# Nanobody mutants against a bacterial FeS cluster biogenesis domain-containing protein

Target, a bacterial FeS cluster biogenesis domain-containing protein: MEKEKNIPSVVLTERAAQVFKESCQAEGLTLQDTFLRIGARPGGCSGWKYELESNSLEDVGPNDIKILSQDVSVIVDREALTDILGPIRIDYLDKNLVEQGFVFEQLITGHQCGCGESFTPVRDLKNG

Starting nanobody, numbered sequentially along the chain: QWQLVESGGGLVQAGGSLRLSCTASGFSIFLQPMGWYRQTAGNEREWVALINLFGNTEYADSVKGRFTISRDNAKNTVYLQMNSLKPEDTAVYYCTANLIRADGDEDLYWGQGTPVTVSS

Predicted structure:
Amino acid sequence: MEKEKNIPSVVLTERAAQVFKESCQAEGLTLQDTFLRIGARPGGCSGWKYELESNSLEDVGPNDIKILSQDVSVIVDREALTDILGPIRIDYLDKNLVEQGFVFEQLITGHQCGCGESFTPVRDLKNG
Amino acid sequence: QWQLVESGGGLVQAGGSLRLSCTASGFSIFLQPMGWYRQTAGNEREWVALINLFGNTEYADSVKGRFTISRDNAKNTVYLQMNSLKPEDTAVYYCTANLIRADGDEDLYWGQGTPVTVSS
Repeated sequence: MEKEKNIPSVVLTERAAQVFKESCQAEGLTLQDTFLRIGARPGGCSGWKYELESNSLEDVGPNDIKILSQDVSVIVDREALTDILGPIRIDYLDKNLVEQGFVFEQLITGHQCGCGESFTPVRDLKNG
Repeated sequence: QWQLVESGGGLVQAGGSLRLSCTASGFSIFLQPMGWYRQTAGNEREWVALINLFGNTEYADSVKGRFTISRDNAKNTVYLQMNSLKPEDTAVYYCTANLIRADGDEDLYWGQGTPVTVSS
């Protein structure tokens, strides 16, 4: 019997979900038809950067995983999640008008480059 | 691939106006706080204006009442309307989008910049 591979968790904080919901409302988008896409792209000192966008149903492909968090439908490419992103939390930082934006936290200890602009993909994190 | 391209800079007389545009490609700005910075010769970049996802805006004290940031998400574009320009506003103006890190550091994605010269 083949065990189901553990799918890394993707968790929105209440604040991140609220910001997404309000942004959709301002754009005239419904939460039922709008998906929060989490992604990663090559770049930066550690090799990868996070991406965040909205998608409609037309944009969802067969390799995407759908995760429900705080009533938001989150989508992410399966291989990107398992090989690159790993388990993550998405928050919205709103310290003041200058220091604000969506924030990604790897829930497995990883290296951030000294410039703070990138993350190390989980496939490159060696646990021993 | 994410790109931010500024336009609308140039030479203008003191007291005049310019409108800068910043168009994004490779991503939708509607989920991103967007902003403007400027850099005068020999100095560090300084923050000018911010517009968040909710449409709330904030400005550096030196430009309050003269500059207005706005966004048009349908055109994937952010604007900076600059009125009552002064020679001190001479700088290269950069459009920014917030790139996000978990450690509380705010990372900014930068455009290439558009130069503005305000002559007396």

All structures and binding effects were computed rather than measured.

## L31F, L50E, N52Q

With L31F in CDR1 and L50E and N52Q in CDR2, computed binding went down sharply. Binder L31 had rested against target F20, E53 and S54, and L50 against target L97, while N52 grazed target Q100. The mutant could not be placed reliably, so there were no new contacts to explain the drop. The starting sequence remained the working design.

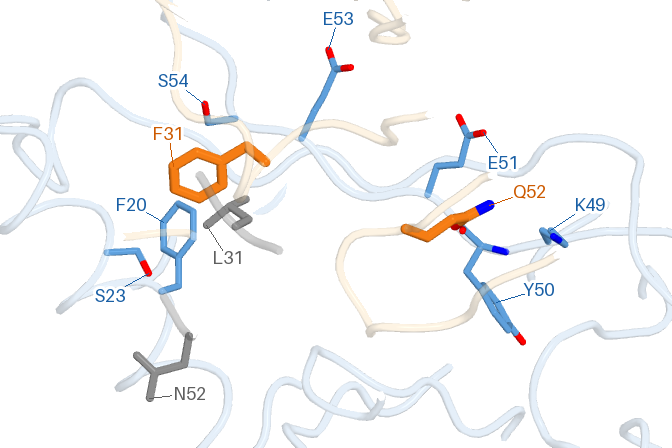
L31F and N52Q, with old side chains in gray, new ones in orange, and target residues including F20, E53 and S54 in blue. Dashes in these pictures mark polar contacts in a single prediction; the description keeps to bonds found in a majority of the models.

## L50F, F54Y, G104R

L50F and F54Y in CDR2, with G104R in CDR3, left computed binding essentially unchanged. The larger F50 kept target L97 and also reached V98 and Q100. Binder Y54 met target V19 and E22 just as phenylalanine had, suggesting room for the hydroxyl, and R104 only skimmed target K95. The mutations were not kept.

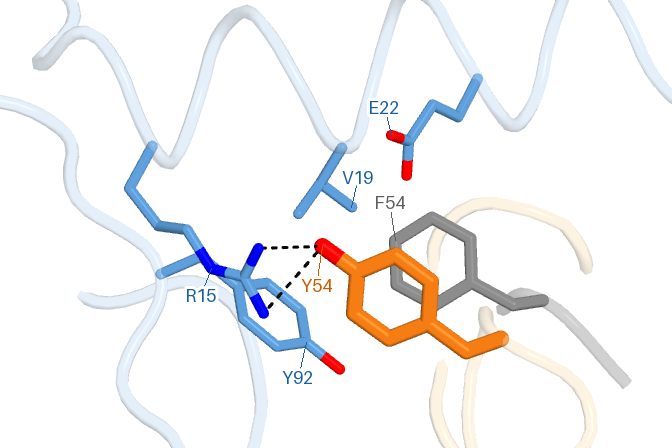
F54Y beside target R15, V19, E22 and Y92.

## E58D, D105P

E58D in CDR2 and D105P in CDR3 sent computed binding up substantially. The pose shifted, and the shorter acid at 58 lay against target V98 instead of L97. Binder N52 gained a hydrogen bond to the target L97 backbone and L31 reached target L52 and F102, although I100 lost target V103. Position 105 made no lasting contact either way, but proline may have stiffened the loop. This mutant became the working design.

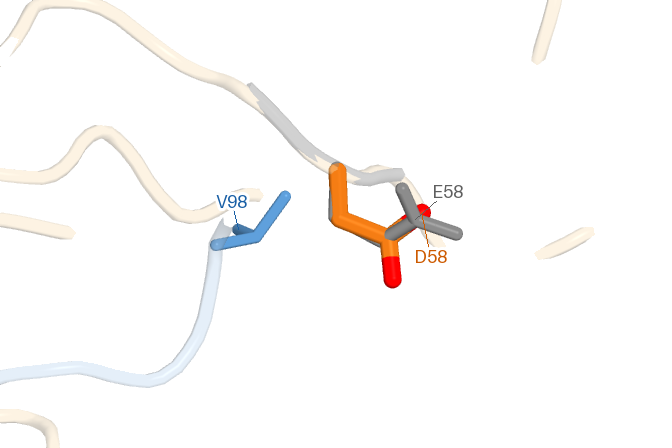
E58D near target V98, with the old binder overlaid on the new pose.

## N52S, L53N, R101Q

Computed binding fell steeply with N52S and L53N in CDR2 and R101Q in CDR3. In a shifted pose, the shorter S52 lacked asparagine's hydrogen bonds to the backbone of target L97 and V98, and binder N56 lost its bond to that loop too. Position 53 traded hydrophobic contact with target F102 for hydrogen bonds to target S23 and Y92, which apparently did not compensate. Position 101 stayed against target E117.

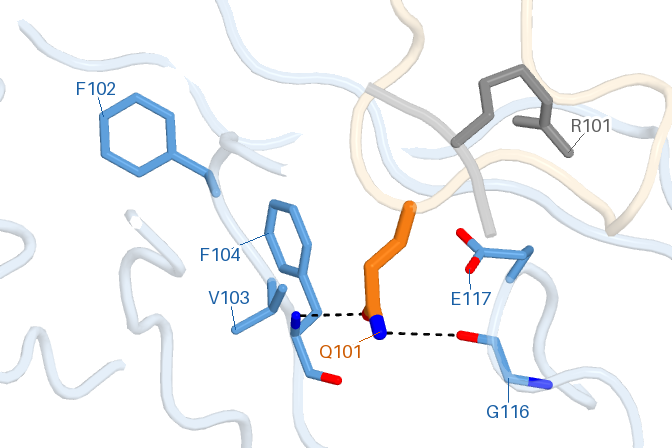
R101Q near target F104 and E117, with the old binder overlaid on the new pose.

## D58K, D103R

Two charge reversals, D58K in CDR2 and D103R in CDR3, drove computed binding far down. The binder moved, K58 lay against target L97 rather than V98, and binder N52 and N56 lost their hydrogen bonds to that loop. R103 gave up aspartate's faint contact with target C115 and G116. The long lysine may have disturbed the seating of CDR2.

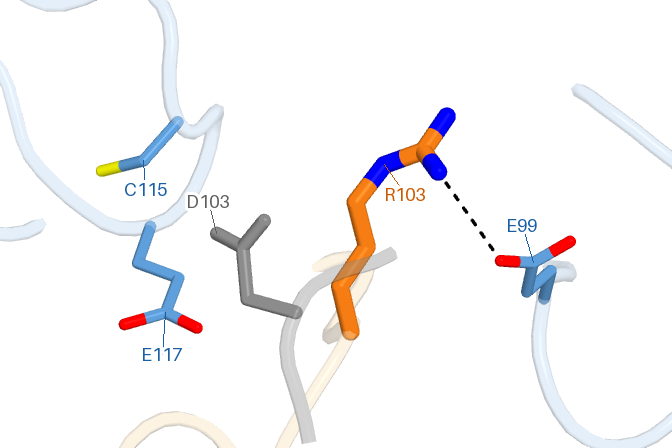
D103R with target E99, C115 and E117, the old binder superimposed on the new pose.

## P33I, N98A, D103K

With P33I in CDR1 and N98A and D103K in CDR3, computed binding went up. Where aspartate had only brushed the target, K103 hydrogen-bonded to the backbone of target G114 and lay against C115. Binder I33 and A98 made little or no contact. Next to A98, however, L99 gained contacts with target E51 and L52 and a backbone-to-backbone hydrogen bond with target F102. Better seating of CDR3 plausibly explained the rise, though no single mutation could be credited. All three entered the working design.

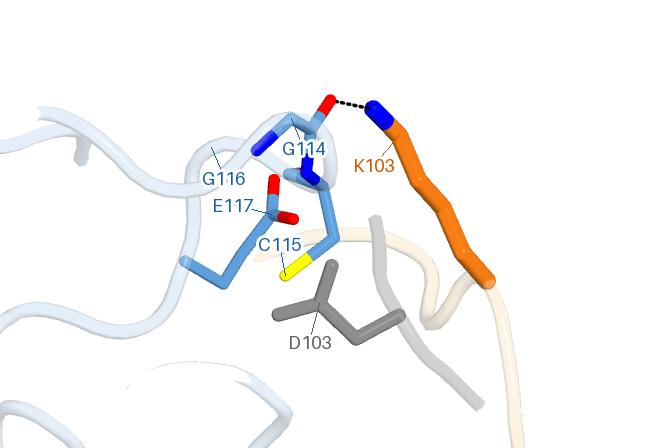
D103K beside target G114, C115, G116 and E117, with the old binder overlaid on the new pose.

## F54T, L99Y

F54T in CDR2 and L99Y in CDR3 lowered computed binding greatly. Binder F54 had contacted target V19, Y92 and Q100, whereas the small threonine met only target E22. Y99 kept the backbone bond to target F102 and added a hydrogen bond to the target Y50 backbone, but lost target F104. Reduced hydrophobic contact at either position could have been responsible.

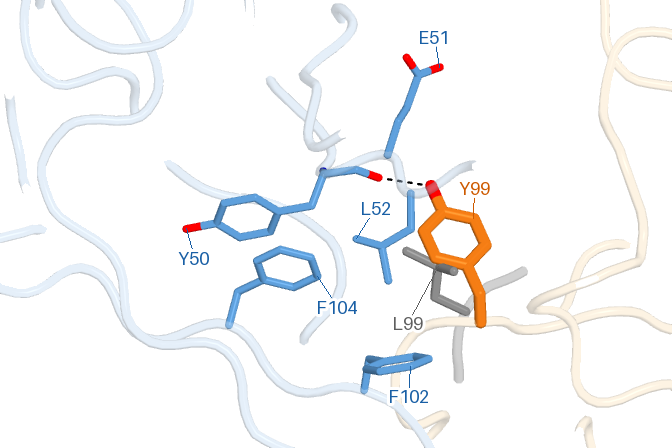
L99Y among target Y50, E51, L52, F102 and F104.

## Q32D, L50Y

Computed binding held about level with Q32D in CDR1 and L50Y in CDR2. Position 32 lost a marginal contact with target L52, while Y50 reached target L97. As the pose shifted, binder I100 gained target Y50 and E51, and binder L31 lost target E53 and F102. Gains and losses may have cancelled, and the working design stayed as it was.

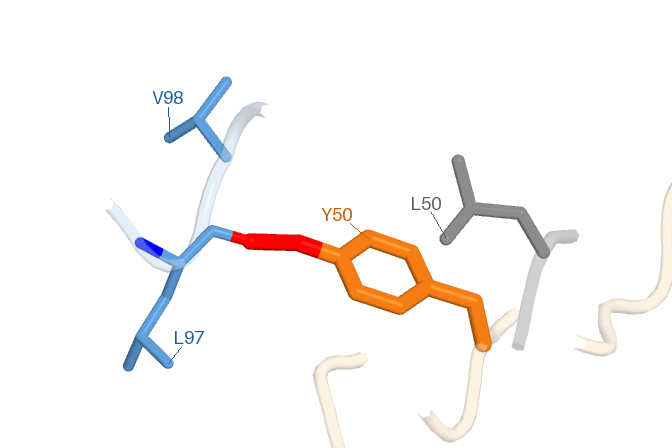
L50Y beside target L97 and V98.

## L31N, N56D

L31N in CDR1 and N56D in CDR2 brought a large drop in computed binding. Binder N31 hydrogen-bonded to target S54 but gave up leucine's contacts with target F20, E53 and F102, probably a poor trade at a partly aromatic site. D56 lost the hydrogen bond to the target L97 backbone, consistent with aspartate lacking asparagine's donor group.

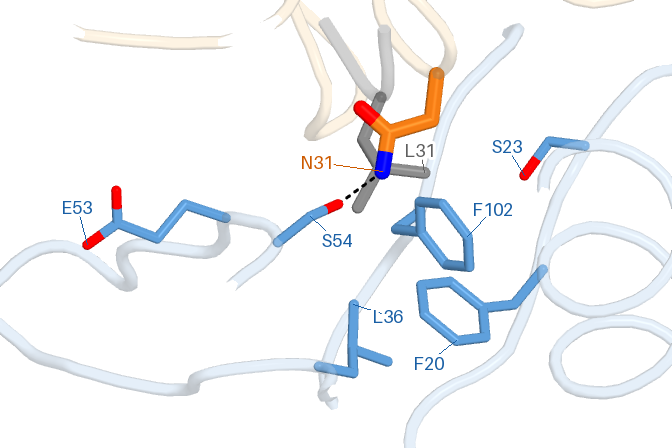
L31N among target F20, E53, S54 and F102.

## F27Y, F54V, L99D

Computed binding went down heavily with F27Y, F54V and L99D, one in each CDR. The pose moved, and D99 lost all of leucine's contacts, including the backbone bond to target F102. An acid was probably ill suited beside target E51 and the hydrophobic L52 and F104. Binder V54 kept target V19 but exchanged Y92 and Q100 for E22 and S23. Position 27 had hardly been involved.

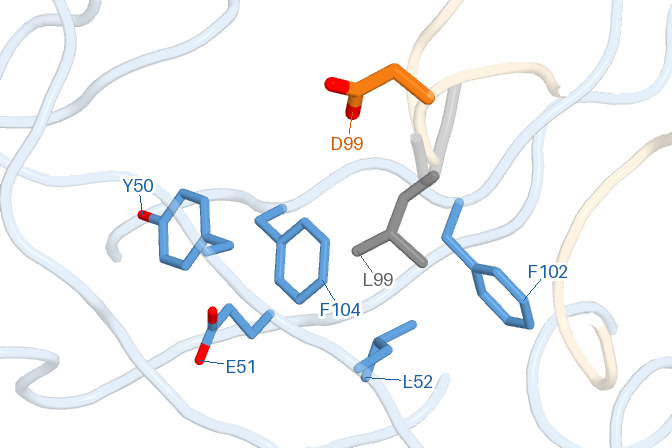
L99D with target E51, L52, F102 and F104.

## F27I, L31F, Y109Q

Combining F27I and L31F in CDR1 with Y109Q in CDR3 cut computed binding sharply. Binder I27 settled against target E53, and F31 added target L36, L52 and S54, but its neighbour F30 lost target C24. Q109 hydrogen-bonded to target R41 where the tyrosine ring had lain against it. Crowding at 31 or loss of that ring may have outweighed the added contacts.

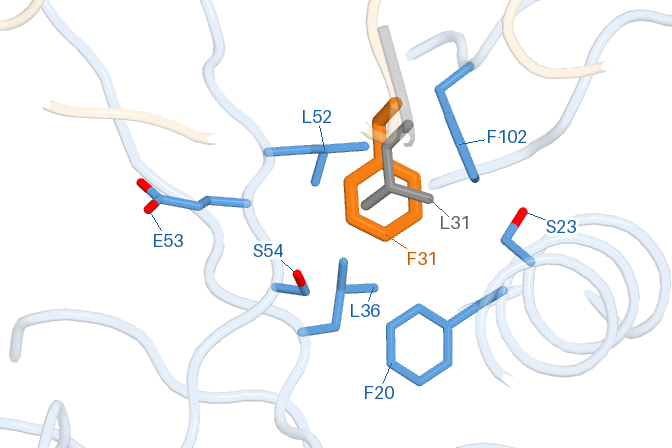
L31F among target F20, L36, L52 and F102.

## L50I, D58T

The CDR2 mutations L50I and D58T took computed binding far down. Binder D58 had sat against target V98, which L50 also brushed. Afterwards I50 made no lasting contact and T58 only grazed target L97. The two beta-branched side chains may have fitted this loop poorly, though such small contact changes did not fully explain so large a drop.

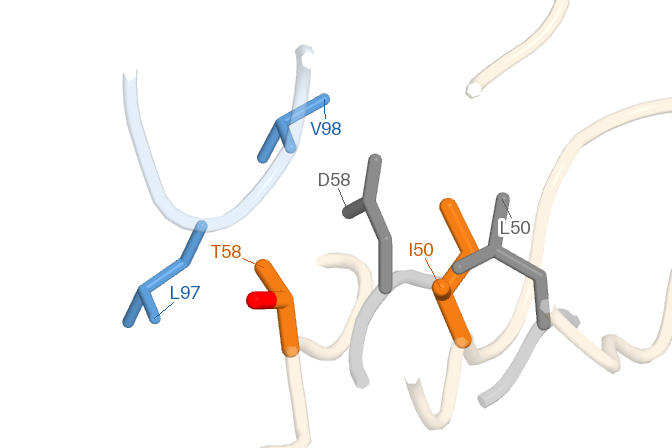
D58T and L50I beside target L97 and V98.

## D58E, E106L

Computed binding went down with D58E in CDR2 and E106L in CDR3. The restored glutamate again met target L97 instead of V98, and binder N56 no longer nestled against target L97. Position 106 lost only faint contacts with target G44 and K49. This fitted a preference for aspartate at 58, although E106L may have contributed.

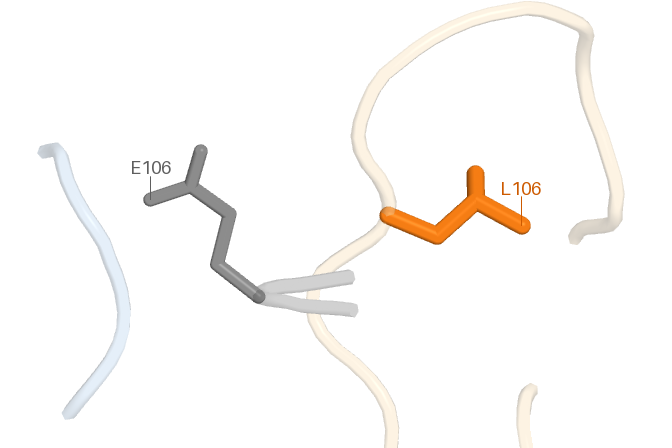
E106L, with the old binder overlaid on the new pose and no target residue near enough to draw.

## L31W, N52H, K103L

With L31W, N52H and K103L, spread over the three CDRs, computed binding dropped steeply. No reliable pose emerged, so the cause remained uncertain. Tryptophan may have been too bulky beside target F20 and F102, and the other mutations replaced residues that had hydrogen-bonded to the backbone of target L97 and G114.

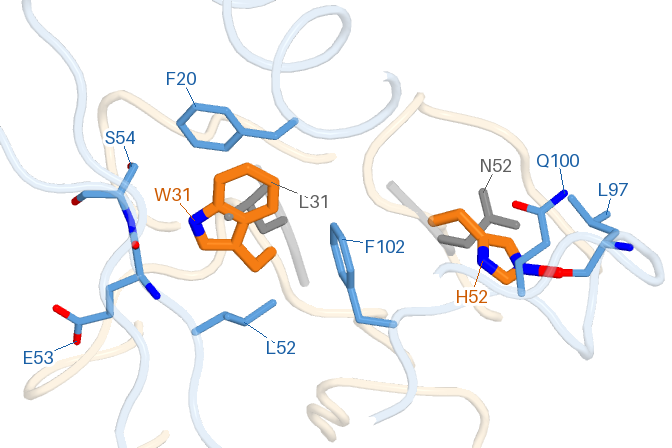
L31W and N52H with target F20, L97, Q100 and F102.

## D58E, I100P, Y109W

D58E in CDR2, with I100P and Y109W in CDR3, pushed computed binding down by a wide margin. The pose shifted, and E58 once more met target L97. Position 100 left target L93, Q100, G101 and E117 for L52 and F104, while binder L99 lost target E51 and L52, suggesting that proline had distorted CDR3. The bulkier W109 only skimmed target R41 and K49.

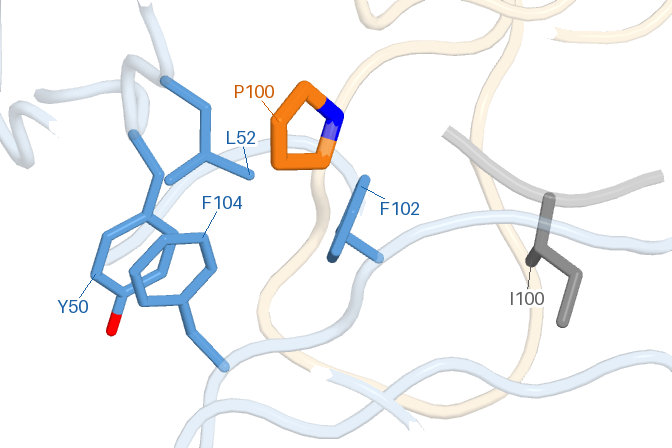
I100P near target Y50, L52, F102 and F104, the old binder superimposed on the new pose.

## L31F, Y109H

Computed binding fell greatly with L31F in CDR1 and Y109H in CDR3. Binder F31 again touched more of the target than leucine had, and binder F30 again lost target C24. The smaller H109 did not maintain contact with target R41. Since both positions changed together, their costs could not be separated.

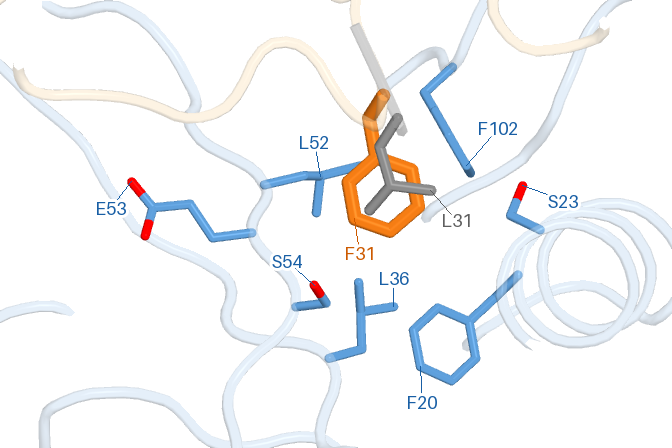
L31F beside target F20, L36, E53, S54 and F102.

## G26Y, L53Y

G26Y in CDR1 and L53Y in CDR2 sent computed binding sharply down. Binder Y53 kept target Y92 and added V19 and S23, but binder F54 lost target Y92 and N56 sat less closely against target L97. The larger ring may have displaced its neighbours. Y26 made no lasting contact, though replacing glycine could have strained CDR1.

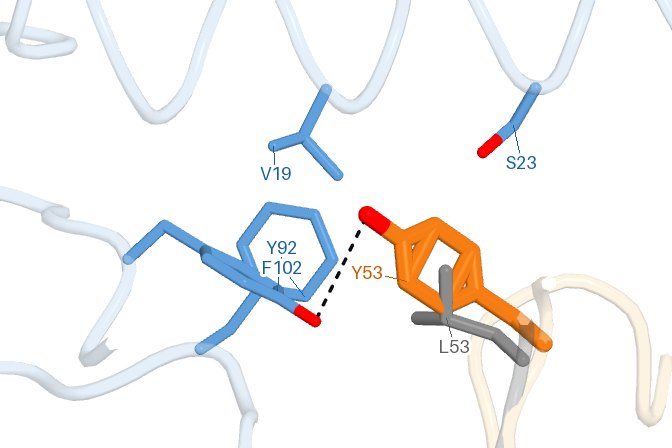
L53Y among target V19, S23, Y92 and F102.

## G26A, L99P, Y109D

With G26A in CDR1 and L99P and Y109D in CDR3, computed binding went down. P99, which has no backbone NH, lost the hydrogen bond to target F102 and kept only glancing contacts, while binder I100 lost target L93 and G101. D109 formed a salt bridge with target R41, which may have softened the loss. Binder A26 stayed clear of the target.

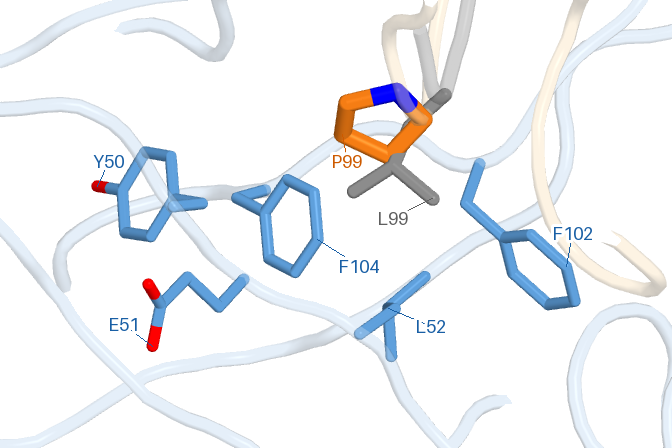
L99P with target Y50, E51, L52, F102 and F104.

## The resulting design

The best design overall carried E58D and D105P together with P33I, N98A and D103K. Its computed binding was far above that of the start, and its interface was predicted with moderate confidence.

Final sequence: QWQLVESGGGLVQAGGSLRLSCTASGFSIFLQIMGWYRQTAGNEREWVALINLFGNTDYADSVKGRFTISRDNAKNTVYLQMNSLKPEDTAVYYCTAALIRAKGPEDLYWGQGTPVTVSS

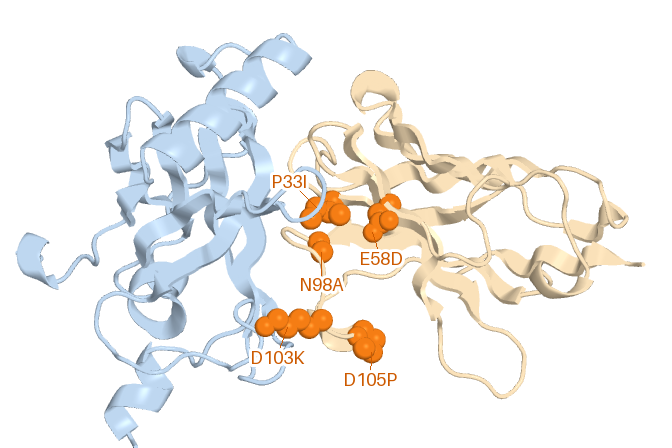
The final complex, with the target in pale blue, the binder in pale orange and side chains that differ from the start as orange spheres.

## What the predictions favored

Because mutations always came in groups, preferences at single positions remained inferences. In CDR1, the predictions favored F30 against the target helix at S23, C24 and E27, and a medium hydrophobic residue, leucine, at 31 beside target F20 and F102. Every mutant with an aromatic residue or asparagine at 31 had much lower computed binding.

In CDR2, they favored leucine at 53 and an aromatic ring at 54 near target V19 and Y92, asparagines at 52 and 56 bonding to the target L97 backbone, and a short aspartate at 58 against target V98. Aromatic residues appeared tolerated at 50.

In CDR3, they favored L99 with its backbone paired to target F102, the hydrophobic I100 beside it, a lysine at 103 reaching target G114, and Y109 against target R41.

The predictions argued against proline at 99 or 100, an acid at 56 or 99, small side chains at 54, and glutamate, lysine or threonine at 58. Added bulk or new hydrogen bonds at 31, 53 and 99 never came with higher computed binding, so leucine remained the favored fit at all three.